Q: The target is a DinB family protein with this sequence: MITIIKNTVQELIEVLAQLNSQEYIRPEISLSNATIGQHTRHIIELFQCLINEYNLGTVNYDKRKRNKEIENNLVIANLALKEIQDKIEKSDREIMVCYELGGEEINIKSNYYRELMYNLEHCIHHQALIKVALLNMPHIHINDTFGVAPSTIKHRNIEVQSGS

The starting design is a minibinder of 91 residues: MTERQKELIRRIRILKAALQILREMRAEIRETIRALEREIQALRDKGEGKNRQLFLIAYKKFYQGLERIFNKFIAYNERRLKEVQEELRAL

Predicted structure:
Amino acid sequence: MITIIKNTVQELIEVLAQLNSQEYIRPEISLSNATIGQHTRHIIELFQCLINEYNLGTVNYDKRKRNKEIENNLVIANLALKEIQDKIEKSDREIMVCYELGGEEINIKSNYYRELMYNLEHCIHHQALIKVALLNMPHIHINDTFGVAPSTIKHRNIEVQSGS
Amino acid sequence: MTERQKELIRRIRILKAALQILREMRAEIRETIRALEREIQALRDKGEGKNRQLFLIAYKKFYQGLERIFNKFIAYNERRLKEVQEELRAL
């Protein structure tokens, strides 16, 4: 699991390494003027929330720290993604996740590895949206797996290996 | 073929590629929502797993939010595709 998450984060690092600063902050019409930087910030901040609150044993994604520098600065984003890779390998533990449902705060029992899977799925969905933006940037190389769910990758590999 | 025709053909190709990416991800989101609904119902039928039911309901709401986001981007790109195809046809 951790290796898959590190590899998924690495794919984003490799995409960002090919962008210049203007491409990173460019409003994309196909994304309602959202930027690659904005999607990258959402990925980073959700992972950071989980990693930074791990020792507390309680995570509140709705109250996560926001740092808009991440969406405007490739260097800051790259450093944050590498830090996520460096800090993400932790032992499993109980994590209470705080939600607001119907105007009430509730605590839902979860665990670190389950919250890592949640962050991975969130990451992949934003990568799919980034991939849409990259369609107008043909010089950017994207692996076949970028922004693709692990179950979809496994199905593609079964079809290729089966031959015909 | 004019430069305008070449540009419109390029835009159509990009819009179709965008829609394929968006629709594939939406299909995965919808499948996940259906799987969550089935598990929630099974737990309710047994009268078991209250914390697990709350977790699955919160998780389902997350995926429903994603579905709404992808629906918006799909609708926008479908409109753009239709507009560009009409313009090309008029040339």

Where do they meet?

A: Binder helices 1 and 2 lie against a helical stretch of the target running from Arg114 to Asn136. Helix 2 also reaches the target's strands around Tyr99 and Ile108 and its loop around Ser30. All structures and outcomes here are computed, and none is measured experimentally.

Q: What does the binder swap p.Lys61Gln do in helix 2?

A: The ranking is about the same, so the start remains the working design. Lys61 rests against target Leu101, whereas glutamine only grazes Leu101 and Glu100, suggesting that this contact contributes little.

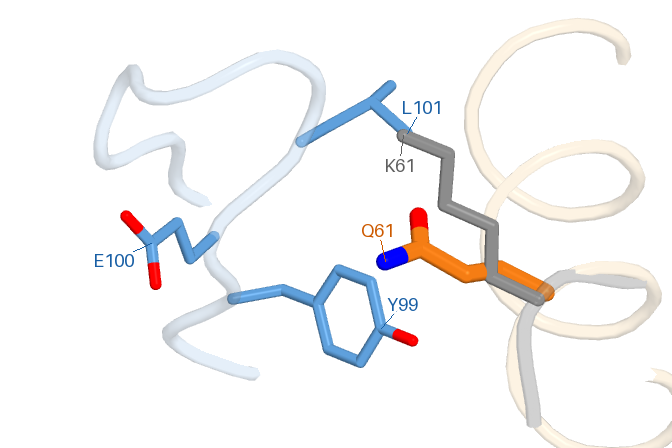
The p.Lys61Gln swap, with the old side chain gray, the new one orange, and target Tyr99, Glu100 and Leu101 blue. In every panel, a dashed line is a polar contact in that particular model; the description keeps to bonds found in a majority of the models.

Q: And p.Ile21Glu in helix 1?

A: It brings a large predicted loss. Ile21 nestles among target Ala128, Lys131, Val132 and Leu135. The variant cannot be placed reliably, but a charge probably suits this largely nonpolar patch poorly.

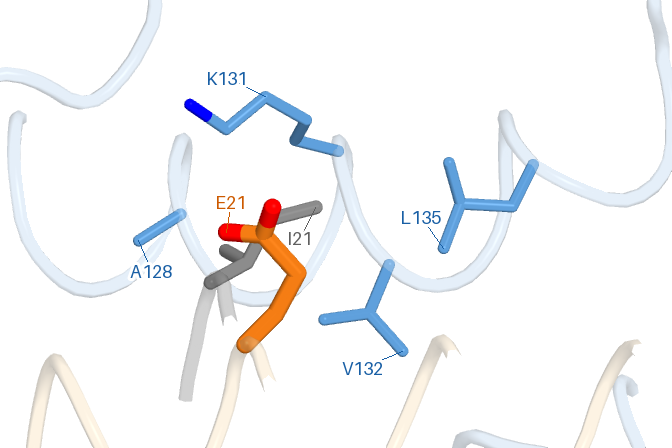
The p.Ile21Glu swap beside target Ala128, Lys131, Val132 and Leu135.

Q: What about p.Ile14Leu with p.Phe62Ala?

A: Predicted affinity hardly changes, and neither is kept. In helix 1, Leu14 retains target Leu135 but loses Asn136. In helix 2, alanine gives up the ring's contacts with target Tyr118 and His122. These may be dispensable, or offset by changes such as a new hydrogen bond from binder Tyr59 to target Glu115.

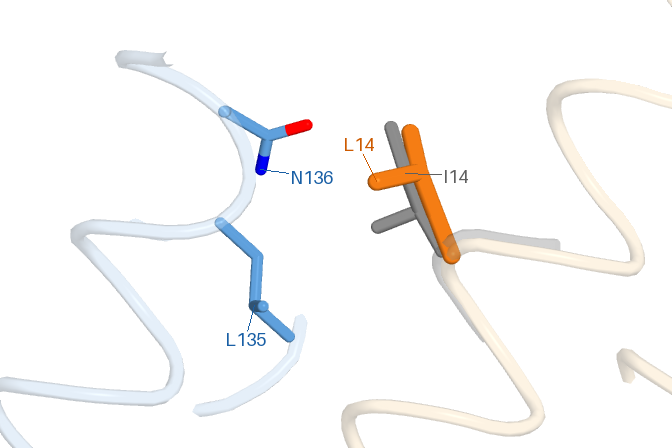
The p.Ile14Leu swap with target Leu135 and Asn136.

Q: How do p.Ile21Leu and p.Leu22Ala fare?

A: The calculation strongly disfavors them. Both original helix 1 residues touch target Val132, and the variant has no dependable bound structure. Side-chain shape and size may matter here as well as hydrophobicity, though neither swap can be blamed alone.

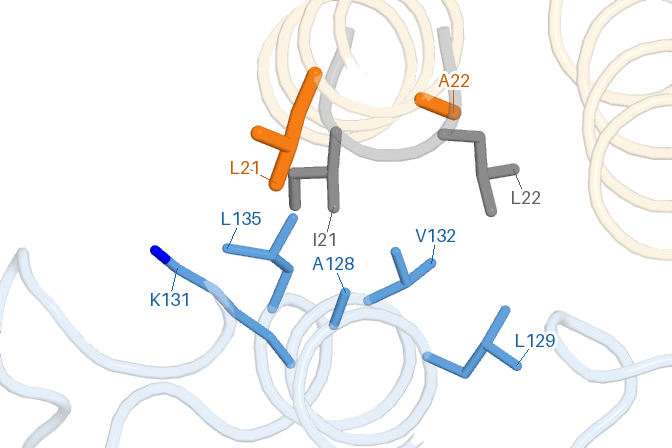
The p.Ile21Leu and p.Leu22Ala swaps near target Ala128, Val132 and Leu135.

Q: What happens with p.Ala17Phe?

A: It ranks lower and is dropped. This helix 1 position touches target Leu135 with either side chain, so the ring finds no new partner. The contacts do not explain the loss.

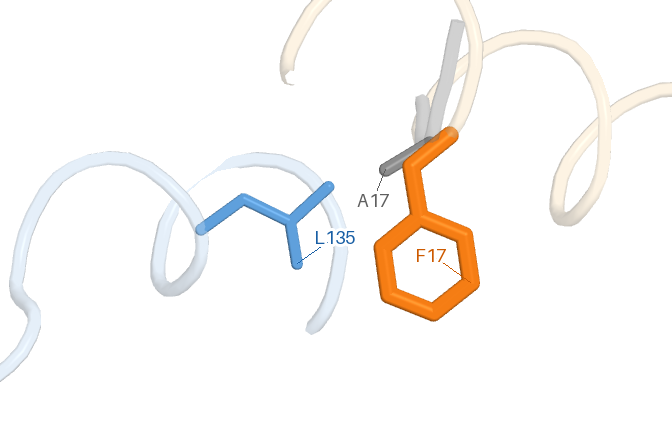
The p.Ala17Phe swap beside target Leu135.

Q: And p.Phe73Val in helix 2?

A: It is predicted to boost binding and joins the working design. Phenylalanine contacts target Leu31 and Leu129, while valine keeps only Leu129 in this model. A smaller nonpolar group may fit more comfortably between loop and helix. Elsewhere, binder Arg52 no longer sits near the like charge of target Arg114, and binder Ala17 leaves target Leu135.

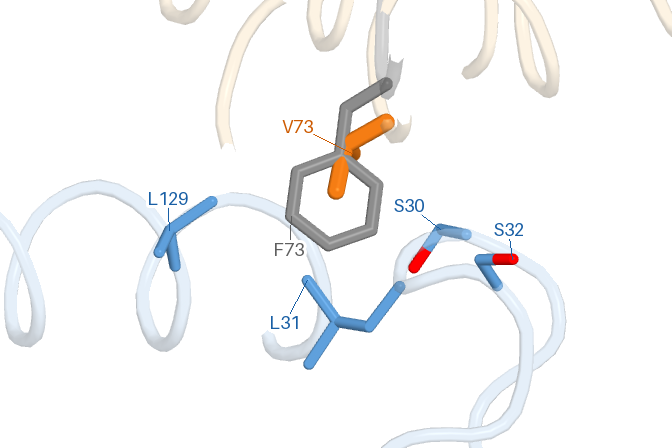
The p.Phe73Val swap with target Ser30, Leu31, Ser32 and Leu129.

Q: The next step pairs p.Ile57Lys with p.Tyr63Ile. What follows?

A: It ranks about level, and the working design stays. Both helix 2 residues are only loosely engaged beforehand. Position 57 loses a faint contact with target Leu101, while position 63 still brushes target Glu121 but no longer His125.

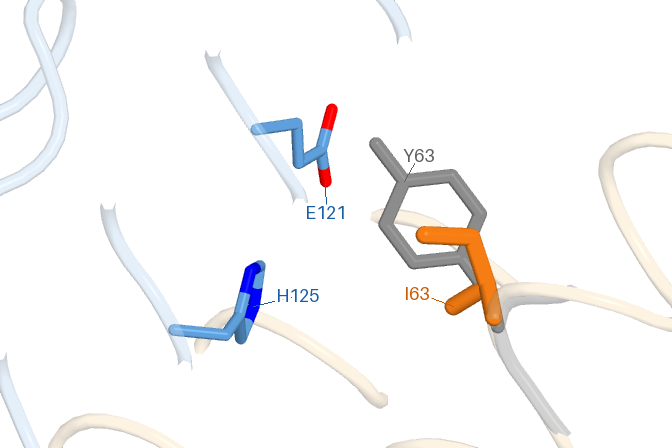
The p.Tyr63Ile swap near target Glu121 and His125.

Q: What about p.Arg52Glu with p.Tyr59Leu?

A: Predicted affinity increases, and both helix 2 swaps are carried forward. Arg52 has no stable partner, whereas Glu52 forms a salt bridge with target Arg114. Leu59 stays against target Tyr118, though a backbone hydrogen bond is lost. Matching the target's positive charge is a plausible reason, but this step does not separate the swaps.

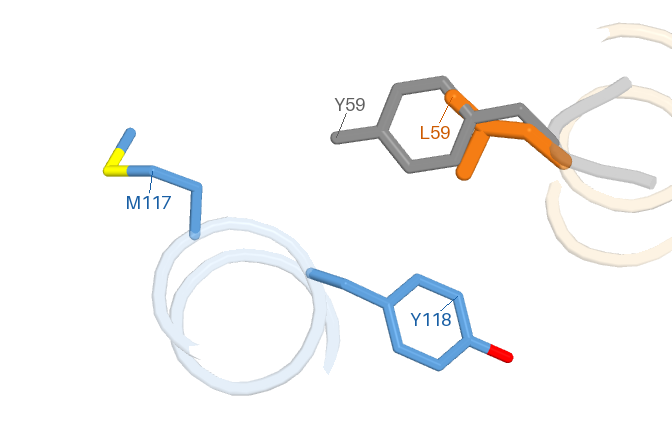
The p.Tyr59Leu swap beside target Met117 and Tyr118.

Q: And p.Ala18Leu with p.Met25Tyr in helix 1?

A: The pair ranks far lower. Ala18 skims target Val132 and Leu135, and Met25 lies against target His125 and Ala128. Enlarging both may crowd the facing helices, although no trustworthy placement is available to show it.

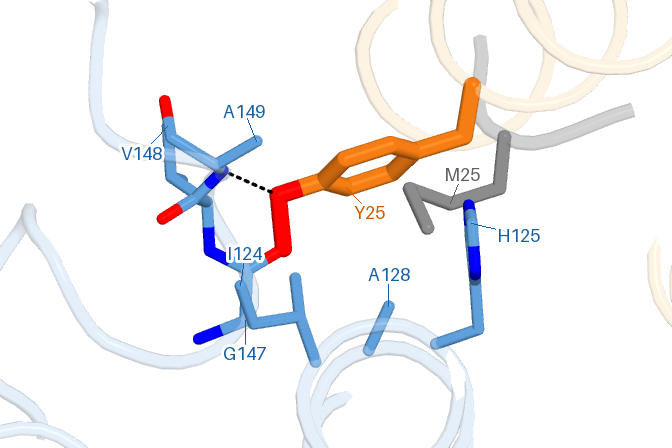
The p.Met25Tyr swap near target Ile124, His125 and Ala128.

Q: What does p.Ile21Glu do alongside p.Ile69Leu?

A: Predicted affinity decreases sharply. Glu21 makes a salt bridge with target Lys131 but loses isoleucine's packing against Val132 and Leu135. In helix 2, Leu69 fits more closely against target Leu129. Since Glu21 also fares badly alone, the bridge seems a poor replacement for nonpolar contact.

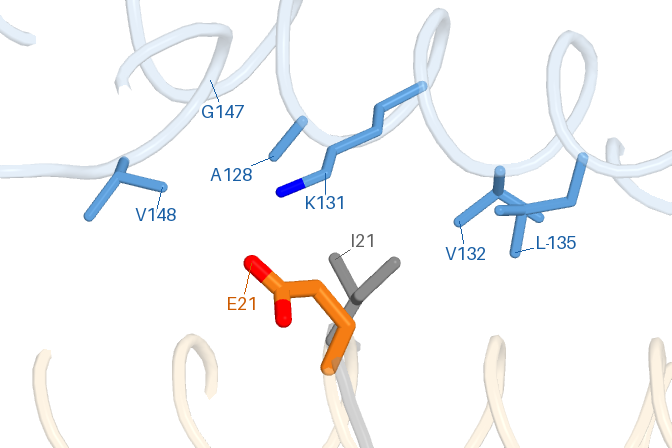
The p.Ile21Glu swap among target Ala128, Lys131, Val132 and Leu135.

Q: How about p.Leu54Lys and p.Ala58Lys in helix 2?

A: They are predicted to diminish binding greatly. Lys54 loosens leucine's contact with target Ile108. Lys58 stays against target Tyr99 and adds a salt bridge to target Asp62, while binder Lys61 loses target Leu101. Long, charged side chains may be ill suited to this hydrophobic strand surface.

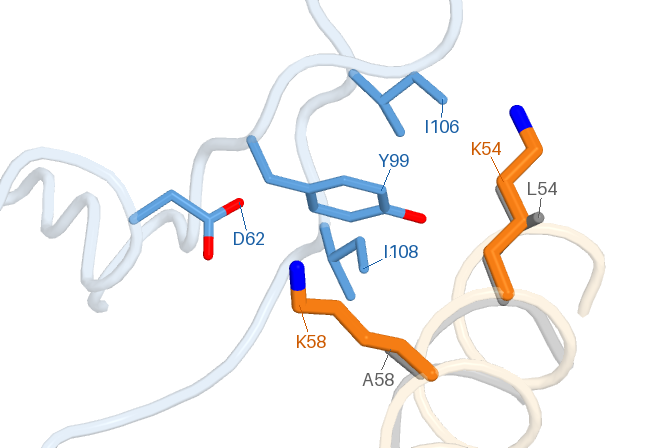
The p.Leu54Lys and p.Ala58Lys swaps with target Asp62, Tyr99, Ile106 and Ile108.

Q: And p.Leu54Tyr with p.Phe62Val?

A: This is a large predicted loss. Tyr54 still meets target Ile108, and Val62 keeps target Tyr118 but loses His122. Because alanine at 62 is tolerated in another pairing, suspicion falls on the bulkier Tyr54, though the contacts show no clear cause.

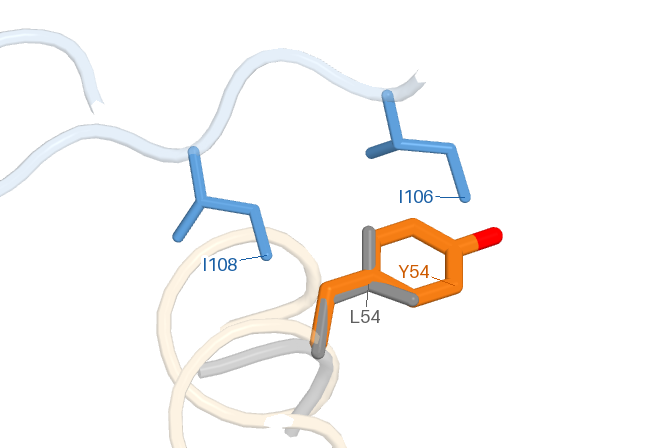
The p.Leu54Tyr swap beside target Ile106 and Ile108.

Q: What comes of p.Asn51Gly with p.Ile69Gln?

A: They are heavily disfavored by the calculation. Asn51 hydrogen bonds to the backbone of target Lys109, whereas glycine merely grazes Ile108 and may also loosen helix 2. Gln69, like isoleucine, only brushes target Leu129, adding faint contacts with His39 and His126. The lost hydrogen bond is a likely but unproven cause.

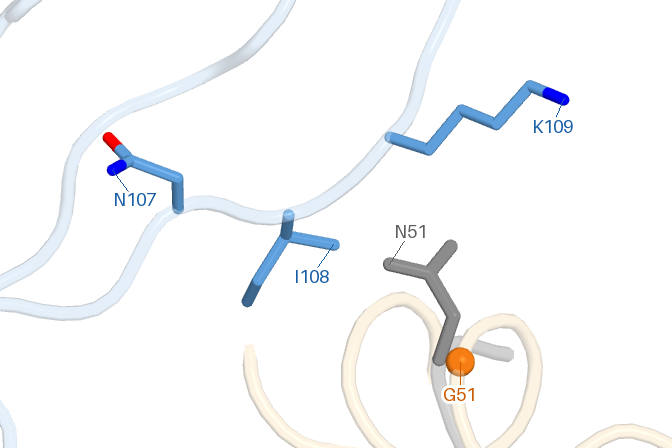
The p.Asn51Gly swap with target Asn107, Ile108 and Lys109.

Q: What about p.Met25Ser with p.Tyr76Asp?

A: This step is a predicted gain, and both enter the working design. Ser25 replaces methionine's packing against target His125 and Ala128 with a hydrogen bond to His125. In helix 2, Asp76 trades contact with target Ile29 for a hydrogen bond to Ser32, while binder Arg80 settles against that isoleucine. Short polar groups appear to suit these polar partners, but the credit cannot be divided.

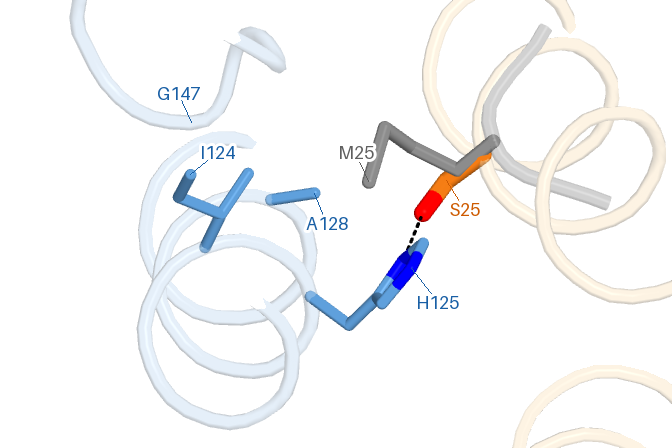
The p.Met25Ser swap near target Ile124, His125 and Ala128.

Q: And p.Leu22Asp with p.Glu24Gln in helix 1?

A: Predicted affinity decreases, so both are dropped. Asp22 retains little of leucine's contact with target Val132, and neutral Gln24 loses the salt bridge to target Arg156. Binder Ser25 also loses its hydrogen bond. Any of these changes could contribute.

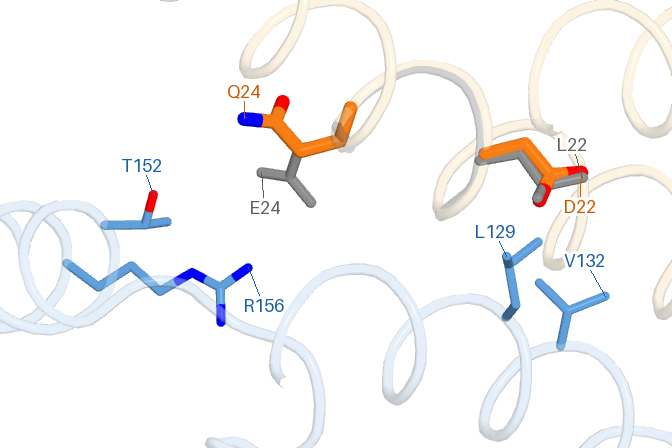
The p.Leu22Asp and p.Glu24Gln swaps with target Leu129, Val132, Thr152 and Arg156.

Q: How do p.Leu56Glu and p.Ile69Val compare?

A: They leave the ranking essentially unchanged and are not kept. Before and after, position 56 only skims target Arg114, as position 69 does target Leu129. Both helix 2 positions seem peripheral.

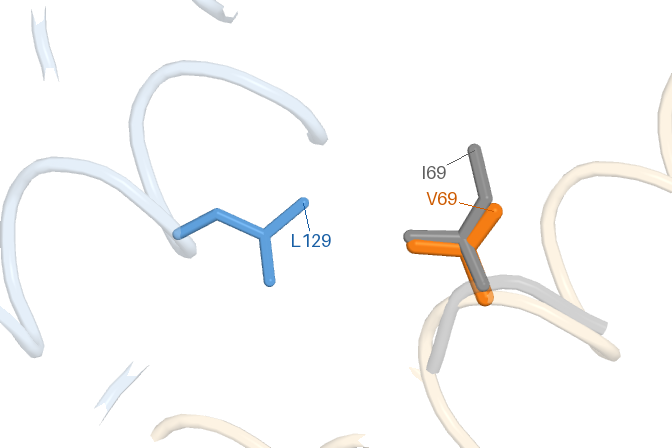
The p.Ile69Val swap beside target Leu129.

Q: What about p.Phe62Asn with p.Val73His?

A: The calculation has no clear preference, so the working design stands. Position 62 shifts from target His122 to Tyr118. Val73 touches both target Leu31 and Leu129 in the working design, and histidine keeps Leu31. A new hydrogen bond from binder Glu28 to the backbone of target Ala149 may help compensate.

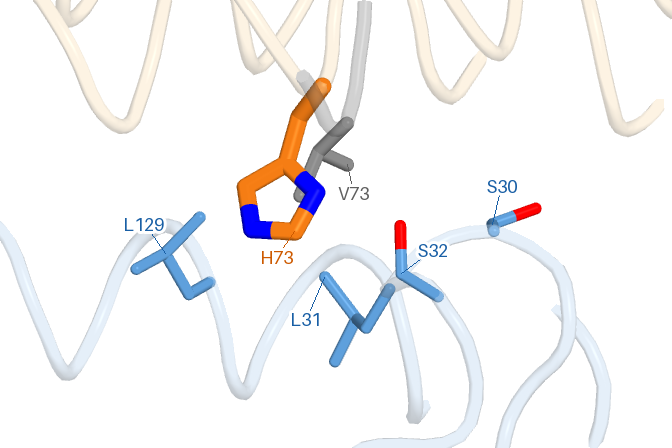
The p.Val73His swap with target Ser30, Leu31, Ser32 and Leu129.

Q: And p.Leu59Tyr with p.Phe70His in helix 2?

A: Predicted binding holds about steady, and neither is adopted. Tyr59 keeps target Tyr118 and adds a hydrogen bond to Glu115, while His70 keeps target Leu129 but loses His125. The effects may be small, or they may cancel.

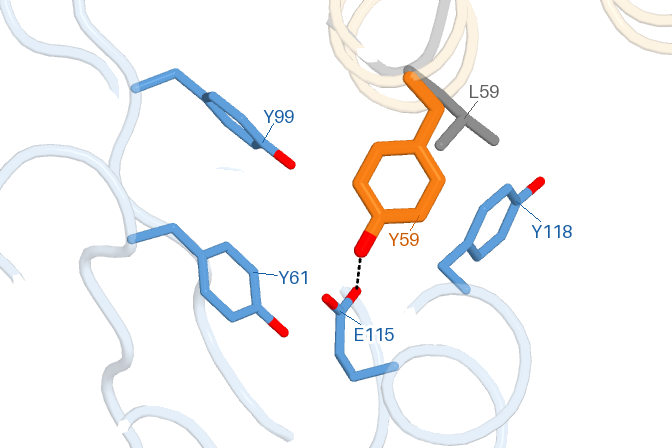
The p.Leu59Tyr swap near target Tyr61, Tyr99, Glu115 and Tyr118.

Q: Which design ranks highest overall?

A: The one carrying p.Met25Ser, p.Arg52Glu, p.Tyr59Leu, p.Phe73Val and p.Tyr76Asp. It ranks far higher than the start, and its interface is predicted with confidence. Its sequence is: MTERQKELIRRIRILKAALQILRESRAEIRETIRALEREIQALRDKGEGKNEQLFLIALKKFYQGLERIFNKVIADNERRLKEVQEELRAL

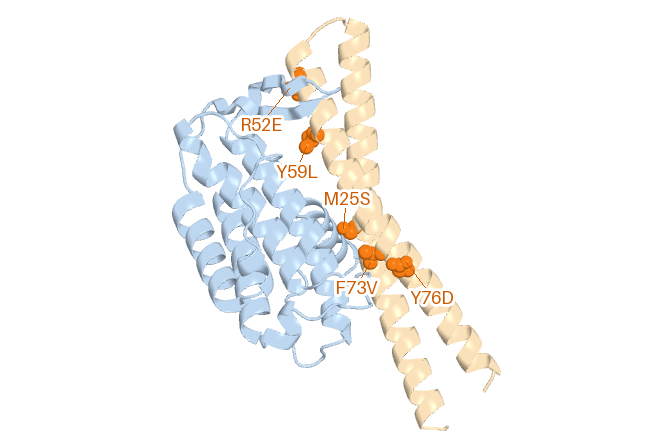
The whole final complex, with the target pale blue, the binder pale orange and side chains that differ from the start as orange spheres.

Q: What does this target want from a binder?

A: On helix 1, the predictions favor nonpolar Ile21 and Leu22 against the patch around target Val132, with the clearest evidence for Ile21. Nearby, they favor a design with small, polar Ser25 at target His125 and acidic Glu24 opposite target Arg156.

On helix 2, they favor Asn51 bonded to the backbone of target Lys109, acidic Glu52 facing target Arg114, and Leu54 and small Ala58 against the target's strands. Toward the target's loop, valine is preferred to phenylalanine at 73, and Asp76 offers a hydrogen bond to target Ser32. Binder positions 59, 61 and 62 appear more tolerant. Most of these preferences come from paired swaps, so individual roles remain inferences.

The predictions argue against extra bulk at binder position 17 and possibly at 18, 25 and 54, and against glycine at 51. They also disfavor designs that put charges on the target's nonpolar patches, as at 21, 22, 54 and 58, even when a salt bridge forms.